# A nanobody at the acidic helices of a Chloroflexota protein

A glutamate on one of the target's helices sits where the starting nanobody's framework, CDR1 and CDR2 converge. Nearby are more acidic side chains and a pair of tryptophans. The target is a Chloroflexota protein containing a mycothiol-dependent maleylpyruvate isomerase metal-binding domain, and the sequence shown may be only one domain of it.

Target: MYLSAMEFLEEEREEWAPYEALADLSDEDLERPTDPDGPARGWTGRDLAGHIVAWLEVALGIARDLAVGEQSRTSAEIDAAWEAEGDALNERLMATWRALPLEEVRRRIREVPGELRGTLTVVPEARWIKSPERMETFVGETIEHYQEHRPELAVILGAAGR

Starting nanobody: QVQLQESGGGLVQPGGSLRLSCAASGDISKFMRVGWYRQSPGKQRELVATISKRGNEIHVYSVKGRFTISRENAKNAWYLQMNSLKPEDTGVYYCHARRDIVGQSWGQGTQVTVSS

The predicted pose of the binder on its target:
């Protein structure tokens, strides 16, 4: 359990750091298919980046809402989308990501985590790290999500010689 | 979809204890987070306690020190031990599972009533 925003952000940065290598991969390595029956489930590096960063963009939207008020329209919209779409929500977010140019994919990998960290530093702690439900949201969308996909990351980076 | 079934609710006097159980219809070992929410009369549903697959716990402050969450992956189940119960703990308790970032499942709820 995190006692402060600084404790959370320090761990988040550490857990994100291995993913930074995705932005340095060549176009060929980013687009390389993986074994559909293997640990990376057929995802390319672009697919993994899209899955993680799309949810970081949701977290960033929530953080921006909480910087200016106690409620989050972003959170309400994502909850409503889950209610309406279920498991298909993740596929819809992935499809949007797959339409981006690779240069934009790399830019977002490099920039969105820092934007989230910077935004969270100005959110009053009572609105996120000291709120059990909000803390669960941010932990789940960052640190725990990164930890969940380390096997996929390892396969993708390994195939690229990293 | 994974189905969740609560048990262990009931009527108890203030200061008493109850143990809630959630049984899942499938393997929970890879679920990101499991736990319990409650809805008191006239209020929105609120988090009570959750536990990640790595054992990280989140509790609402009002239950800290009184409620204990546990997770038994081998039995596809998790539990809420509720001690020192107060009238304000009265409500419908729902078990909840987050299978991955988007996949969620809810139980139908079990009534907990703390009353003289």
């Amino acid at each position: 359990m995190y006692l402060s925003a600084m404790e959370f952000l320090e761990e988040e940065r550490e857990e994100w750091a291995p993913y930074e290598a995705l932005a340095d991969l060549s176009d060929e390595d980013l687009e390389r298919p993986t074994d559909p029956d293997g640990p990376a489930r057929g995802w390319t590096g672009r697919d993994l980046a899209g899955h993680i960063v799309a949810w970081l963009e949701v977290a960033l939207g929530i953080a921006r809402d909480l910087a200016v008020g106690e409620q989050s329209r972003t959170s309400a919209e994502i909850d409503a989308a889950w209610e309406a779409e279920g498991d298909a929500l993740n596929e819809r977010l992935m499809a949007t990501w797959r339409a981006l140019p690779l240069e934009e994919v790399r830019r977002r990998i490099r920039e969105v985590p820092g934007e989230l960290r910077g935004t969270l530093t100005v959110v009053p702690e009572a609105r996120w790290i000291k709120s059990p439900e909000r803390m669960e949201t941010f932990v789940g969308e960052t640190i725990e999500h990164y930890q969940e996909h380390r096997p996929e990351l390892a396969v993708i980076l390994g195939a690229a010689g990293r | 979809q994974v189905q969740l079934q609560e048990s262990g609710g009931g009527l108890v006097q203030p200061g008493g204890s109850l143990r809630l159980s959630c049984a899942a219809s499938g393997d929970i070992s890879k679920f990101m987070r499991v736990g319990w929410y409650r809805q008191s009369p006239g209020k929105q549903r609120e988090l009570v306690a959750t536990i990640s697959k790595r054992g990280n716990e989140i509790h609402v402050y009002s239950v800290k020190g009184r409620f204990t969450i546990s997770r038994e992956n081998a039995k596809n189940a998790w539990y809420l031990q509720m001690n020192s119960l107060k009238p304000e703990d009265t409500g419908v308790y729902y078990c909840h599972a987050r299978r991955d970032i988007v996949g969620q499942s809810w139980g139908q709820g079990t009534q907990v009533t703390v009353s003289s």

Every structure here is predicted, and every outcome is computed from those structures rather than measured. Residues are numbered sequentially along each chain, without an antibody scheme; that central glutamate is target E136. Mutations are always in the nanobody, and each step is compared with the parent, the best design so far.

## The CDR2 side of the interface

Q: What does E57→N do to a CDR2 residue that only grazes target M1?

A: Predicted binding is weaker, and the starting design remains the parent. The variant has no reliable pose, and so light a contact does not explain why.

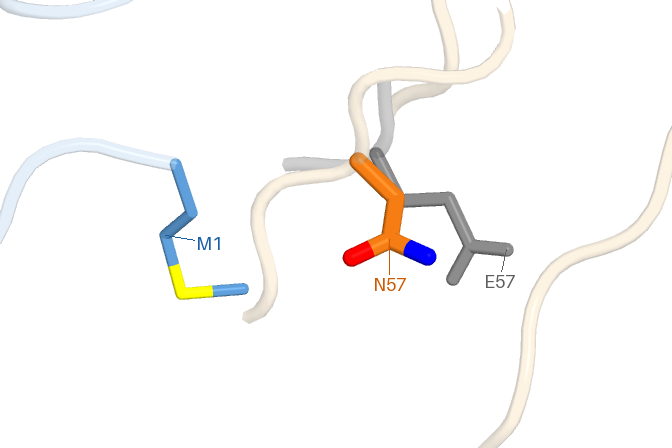
E57→N near target M1, with the old side chain gray, the new one orange and target residues blue. Here and below, any dashes link polar atoms that lie close in one sampled model; some don't hold up in repeat predictions, and the text doesn't count them.

Q: N56 brushes target E144. How does N56→K fare?

A: It ranks lower and is dropped. Lysine might seem a natural partner for glutamate, but the complex cannot be modelled with confidence. A nearby opposite charge is no guarantee of a gain.

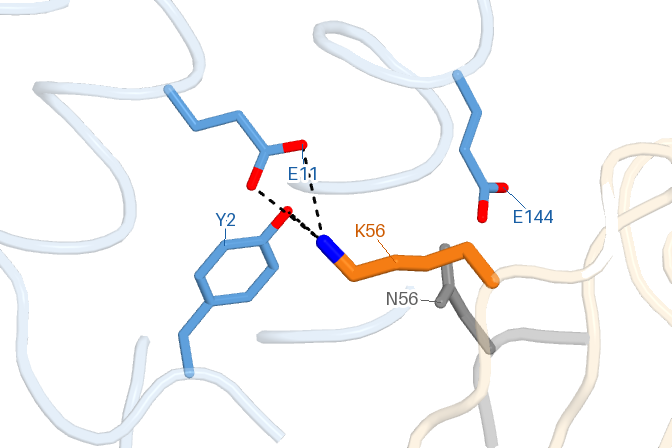
N56→K with target Y2, E11 and E144.

Q: I58 rests against target P132, M135 and E136, while D100 in CDR3 lightly touches target E148. What follows from I58→F together with D100→N?

A: The predicted effect is negative, and the pose is uncertain. An aromatic ring may be too bulky at 58, though either mutation could be responsible.

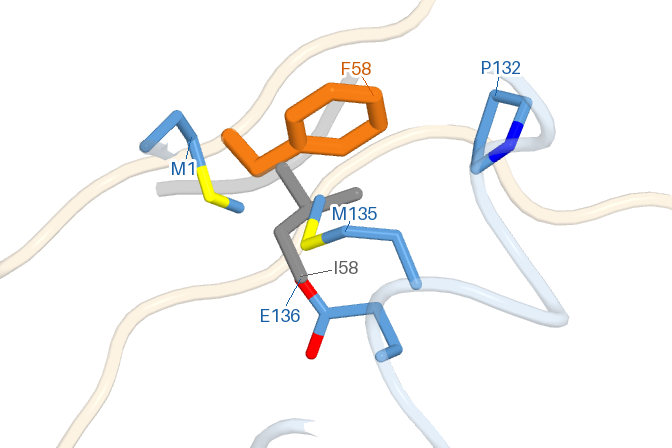
I58→F with target M1, P132, M135 and E136.

Q: What about I58→Q alone, against the same patch?

A: The variant is inferior by the score and finds no convincing placement. A polar amide probably suits the target's proline and methionine less well than isoleucine's hydrocarbon does.

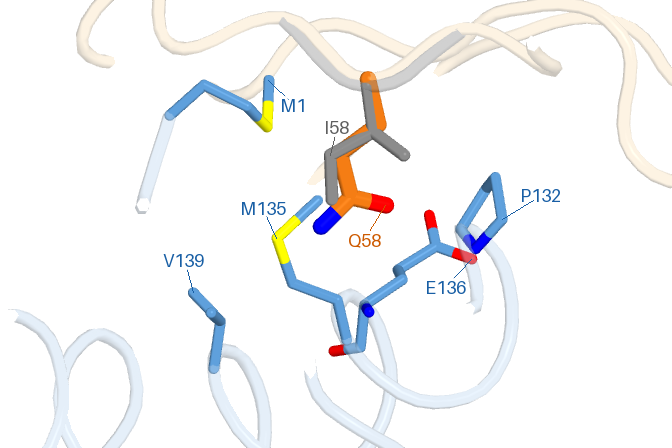
I58→Q, overlaid on the parent's pose, with target M1, P132, M135, E136 and V139.

Q: And if I58→P replaces that isoleucine with a small nonpolar ring?

A: This ranks lower too, again without a dependable pose, so I58 stays. Proline reaches less far and constrains the backbone, which suggests that shape matters here as well as nonpolar character.

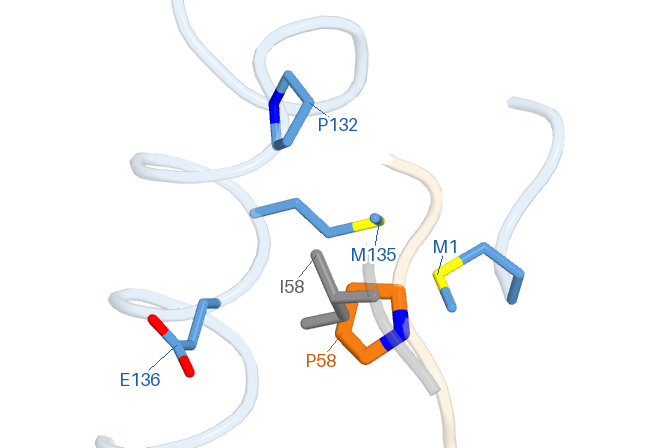
I58→P, overlaid on the parent's pose, with target M1, P132, M135 and E136.

## Around target E136

Q: R33 in CDR1 lies against target E136 and forms salt bridges with it and with target E144. What comes of R33→M?

A: Predicted binding weakens, and no trustworthy pose emerges. Methionine keeps much of the length but has no charge, so the lost salt bridges are the likely cost.

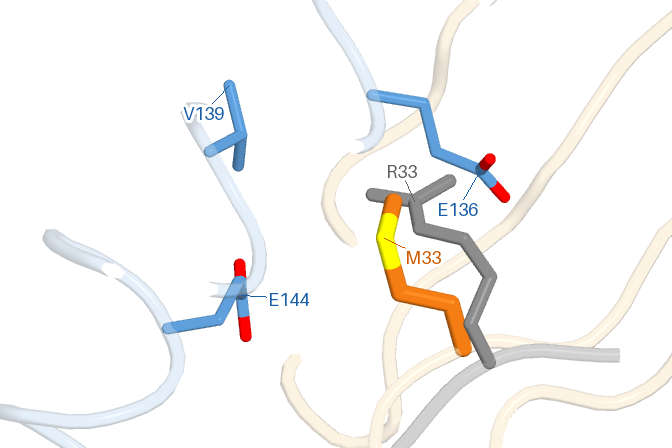
R33→M with target E136, V139 and E144.

Q: How does R33→S, a small hydroxyl in place of those salt bridges, compare?

A: It is inferior by the score, with its placement unresolved. Serine can donate a hydrogen bond, but presumably lacks the reach and charge to engage both glutamates.

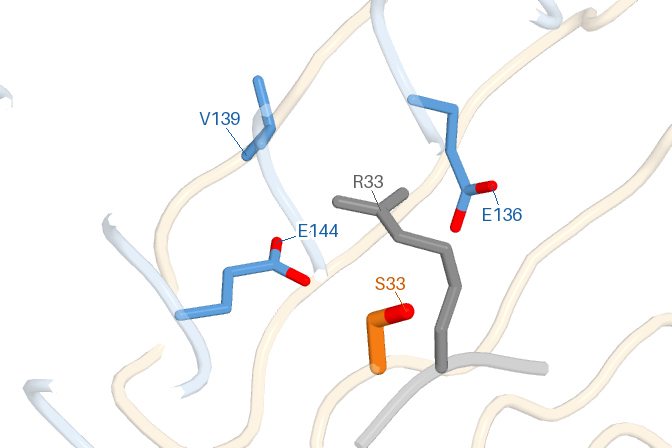
R33→S with target E136, V139 and E144.

Q: T50 in CDR2 sits against target E136 and hydrogen-bonds to it. What is the effect of T50→H?

A: The predicted effect is negative, and the pose is unreliable. Histidine's larger ring may not fit where threonine's compact hydroxyl meets the carboxylate.

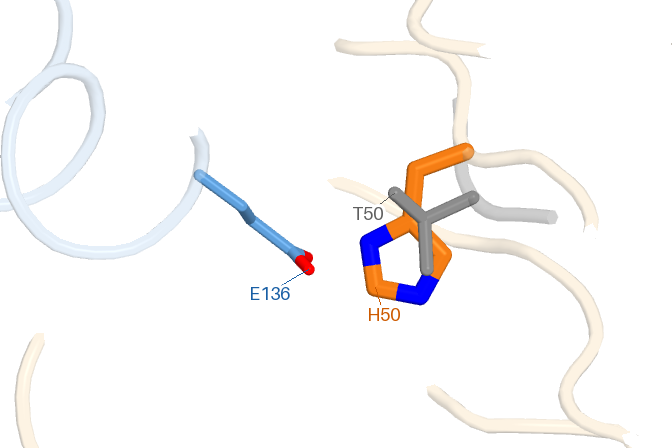
T50→H with target E136.

Q: What does R33→H do at the arginine that bridges target E136 and E144?

A: The variant ranks lower and cannot be placed confidently. Histidine is shorter than arginine and mostly uncharged at neutral pH, so it is probably a poor substitute. The parent is still the starting design.

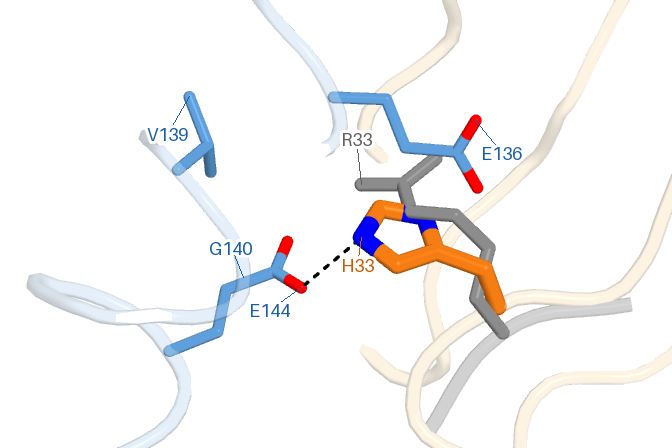
R33→H with target E136, V139, G140 and E144.

## CDR3 and the tryptophans

Q: I101 contacts target W55, E141 and H145, and V102 contacts target W55, W82 and N90. What happens with I101→P plus V102→A?

A: Predicted binding is stronger, and this becomes the parent. P101 keeps the isoleucine's partners, while A102 keeps both tryptophans and leaves N90, which now hydrogen-bonds to nanobody D100. In the framework, L47 trades target E133 for P132, and Y37 meets E133. Proline may steady the loop, but neither mutation can be credited separately.

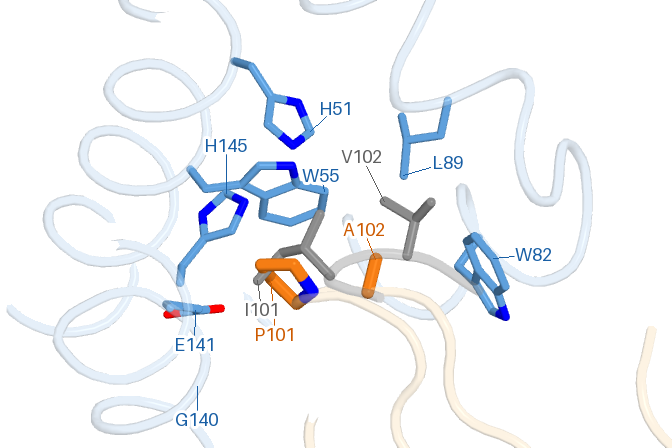
I101→P and V102→A with target H51, W55, W82, E141 and H145.

Q: With P101 nestled against target W55, E141 and H145, how does P101→S turn out?

A: It is inferior by the score, so proline stays. Serine still touches W55 and adds hydrogen bonds to E141 and H145. Nanobody L47 regains target E133, but D100 loses its bond to target N90. The new polar contacts apparently do not make up for proline's packing or rigidity.

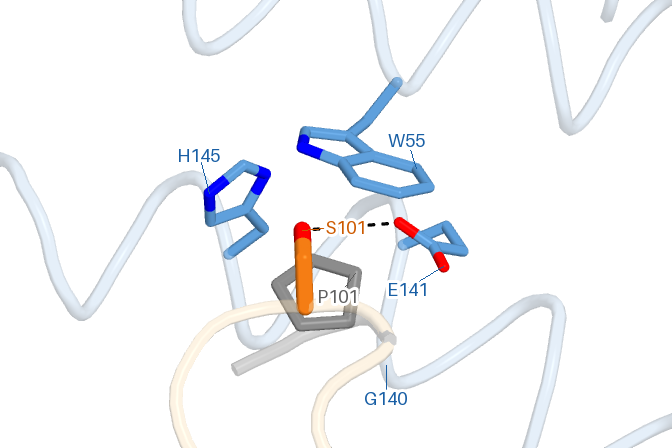
P101→S with target W55, G140, E141 and H145.

Q: A102 touches target W55 and W82. What does A102→R bring?

A: The predicted effect is positive, making this the new parent. Arginine lies along target W55, I78 and W82, forms salt bridges with D79 and E141, and hydrogen-bonds to S75, with a backbone hydrogen bond to W82 as well. It likely suits this spot because its long stem covers nonpolar surface while its charged tip reaches the acids.

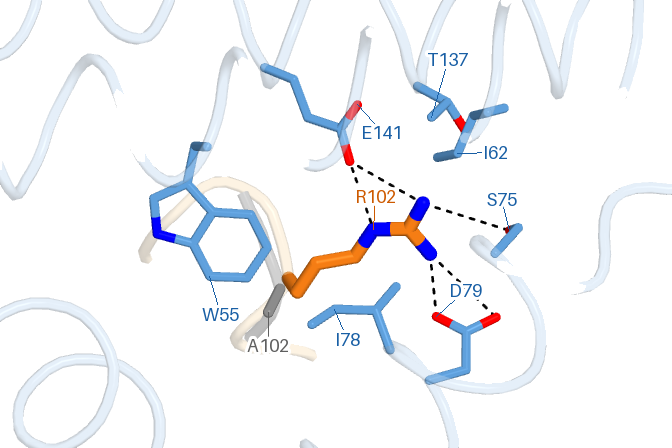
A102→R with target W55, S75, I78, D79 and E141.

## Across the three loops

Q: In this parent, R33 rests on target E136 and pairs with E144, while R99 pairs with target D87. What results from R33→G with R99→F?

A: Predicted binding is far weaker. G33 makes no lasting contact, and F99 lies against target W82 instead of pairing with D87. Nanobody R98 picks up target E144 and V60 meets P132, but Y37, L47 and T50 all lose interactions with target E136. Removing two cations from an acidic interface is a plausible cause, though their shares cannot be separated.

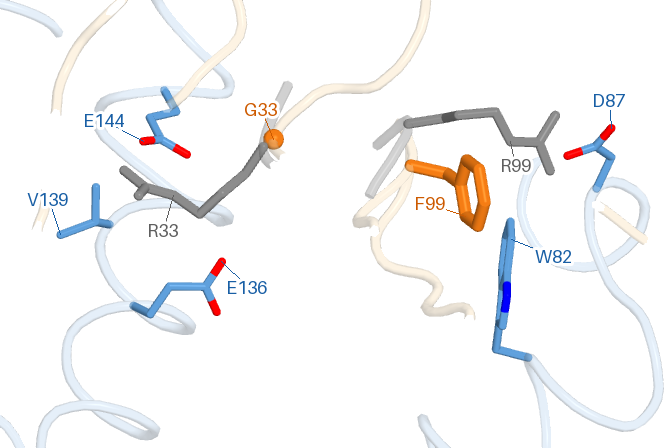
R33→G and R99→F with target W82, D87, E136 and E144.

Q: R102 spans the target's tryptophans and its D79 and E141, and G103 just skims target W82. How do R102→S and G103→A fare together?

A: The pair ranks much lower. S102 keeps W55 and hydrogen-bonds to target N90, but the salt bridges are gone, and A103 still only skims W82. Nanobody Y37 and T50 also lose their hydrogen bonds to target E136. The missing arginine is a likely cause, although replacing glycine could also strain the loop.

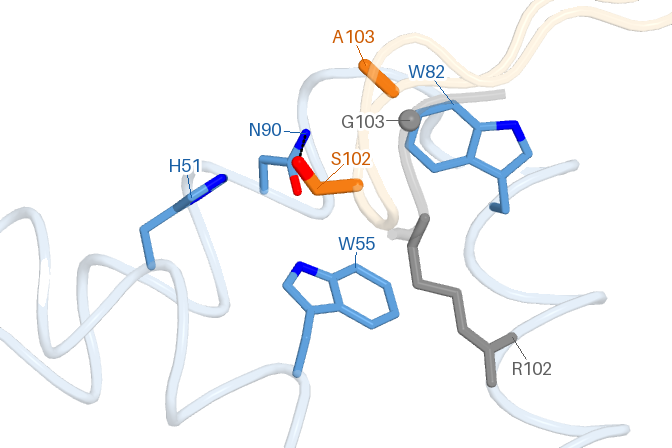
R102→S and G103→A, with the parent overlaid on the new pose, beside target H51, W55, W82 and N90.

Q: What follows when R33→E reverses the charge facing target E136 and E144?

A: The predicted effect is strongly negative, and no credible pose is found. A carboxylate here would probably be repelled by both glutamates. The parent keeps R33.

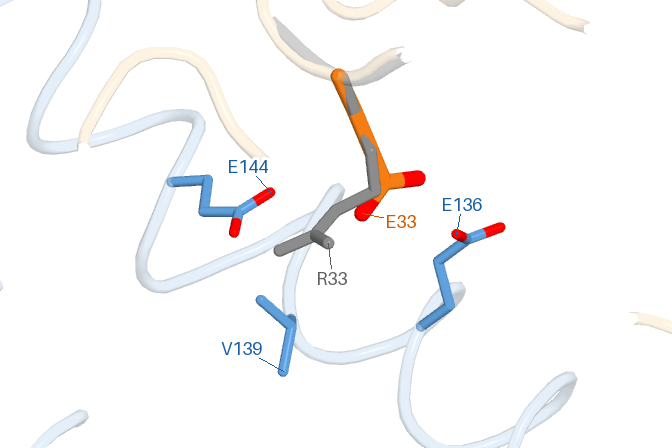
R33→E, overlaid on the parent's pose, with target E136, V139 and E144.

Q: V34 in CDR1 has no consistent contact with the target. What does V34→T do?

A: It is superior by the score and becomes the parent. T34 makes no consistent contact either. Elsewhere, nanobody D100 moves away from target W82 and the like-charged D87, gaining a hydrogen bond to H51 and a backbone one to N90. L47 regains its backbone hydrogen bond to target E133, while R54 loses its hydrogen bond to target Q147. The benefit may be indirect, as no contact at 34 accounts for it.

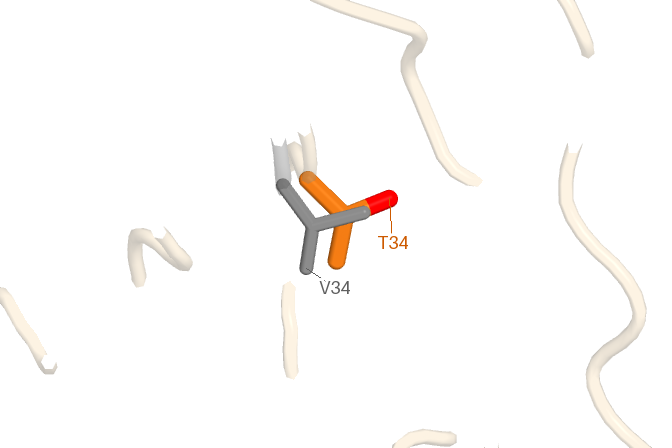
V34→T, with no target residue close enough to be drawn.

Q: R102 now lies against target W55, W82 and E141, with salt bridges to D79 and E141. What happens when R102→V restores the original residue?

A: Predicted binding is much weaker, so R102 stays. Valine touches target W55, I78 and E141 but cannot form salt bridges. Nanobody E57, I58 and D100 also lose interactions with target M1, P132 and H51, respectively. This single mutation suggests that nonpolar packing alone cannot match arginine's reach and charge.

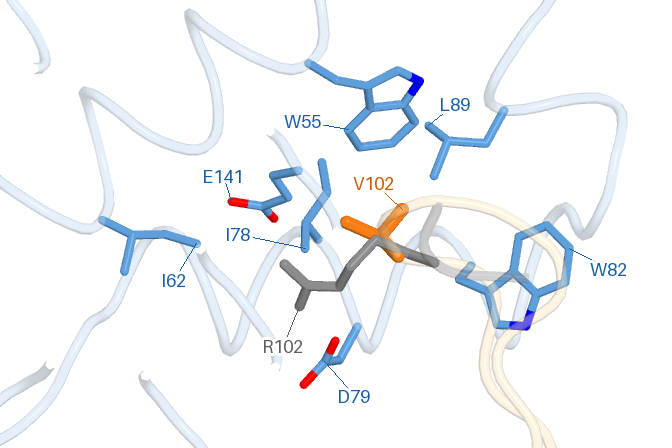
R102→V with target W55, I78, D79, W82 and E141.

Q: S52 in CDR2 sits at the edge of contact with target E144. How does S52→D compare?

A: It ranks far lower and is discarded. There is no reliable pose to inspect, but repulsion between the new aspartate and E144 is a reasonable inference.

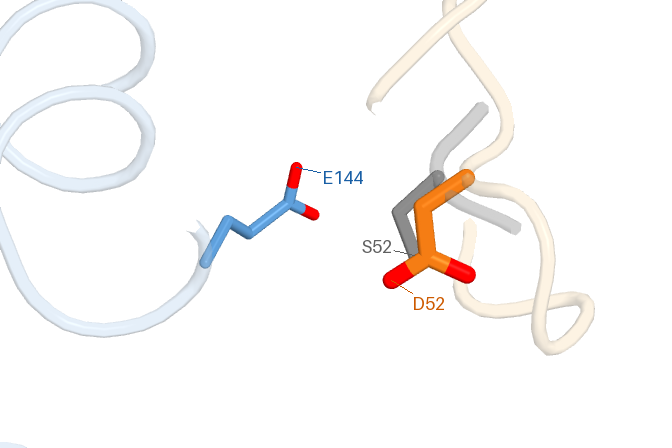
S52→D with target E144.

## The whole interface

The best design carries V34→T, I101→P and V102→R, the last reached by way of alanine. It ranks far higher than the start, and its predicted interface is moderately confident.

Final nanobody: QVQLQESGGGLVQPGGSLRLSCAASGDISKFMRTGWYRQSPGKQRELVATISKRGNEIHVYSVKGRFTISRENAKNAWYLQMNSLKPEDTGVYYCHARRDPRGQSWGQGTQVTVSS

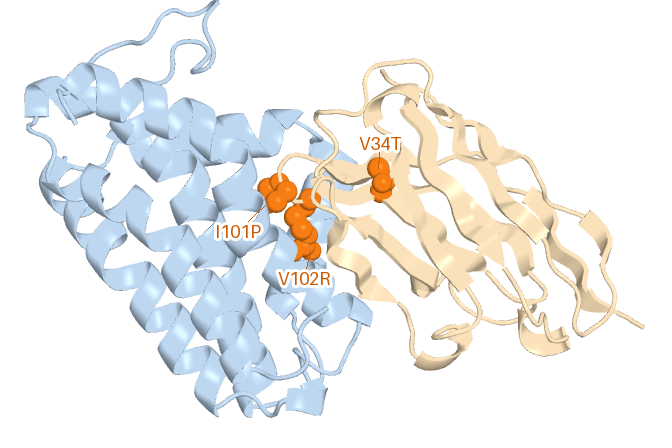
The final complex, with the target pale blue, the nanobody pale orange and side chains that differ from the start as orange spheres.

The predictions favor long, positively charged side chains at two nanobody positions. R33 rests on target E136 and pairs with E144, while R102 lies against target W55 and W82 and pairs with D79 and E141. Nanobody K53, R98 and R99 add modelled salt bridges to target E148, E136 and D87, respectively, though none is tested alone.

Around these charges, the predictions favor a close fit: the hydroxyls of nanobody Y37 and T50 directed at target E136, a branched nonpolar I58 against target P132 and M135, and proline over serine at 101, beside target W55. Threonine is preferred to valine at 34, away from direct contact.

They disfavor acids at nanobody positions 33 and 52, shorter or neutral replacements for R33 or R102, and histidine at 50. Even on this acidic surface, lysine at 56 and removal of the acid at 57 both rank lower, so added positive charge seems to help only where it fits and can reach a partner.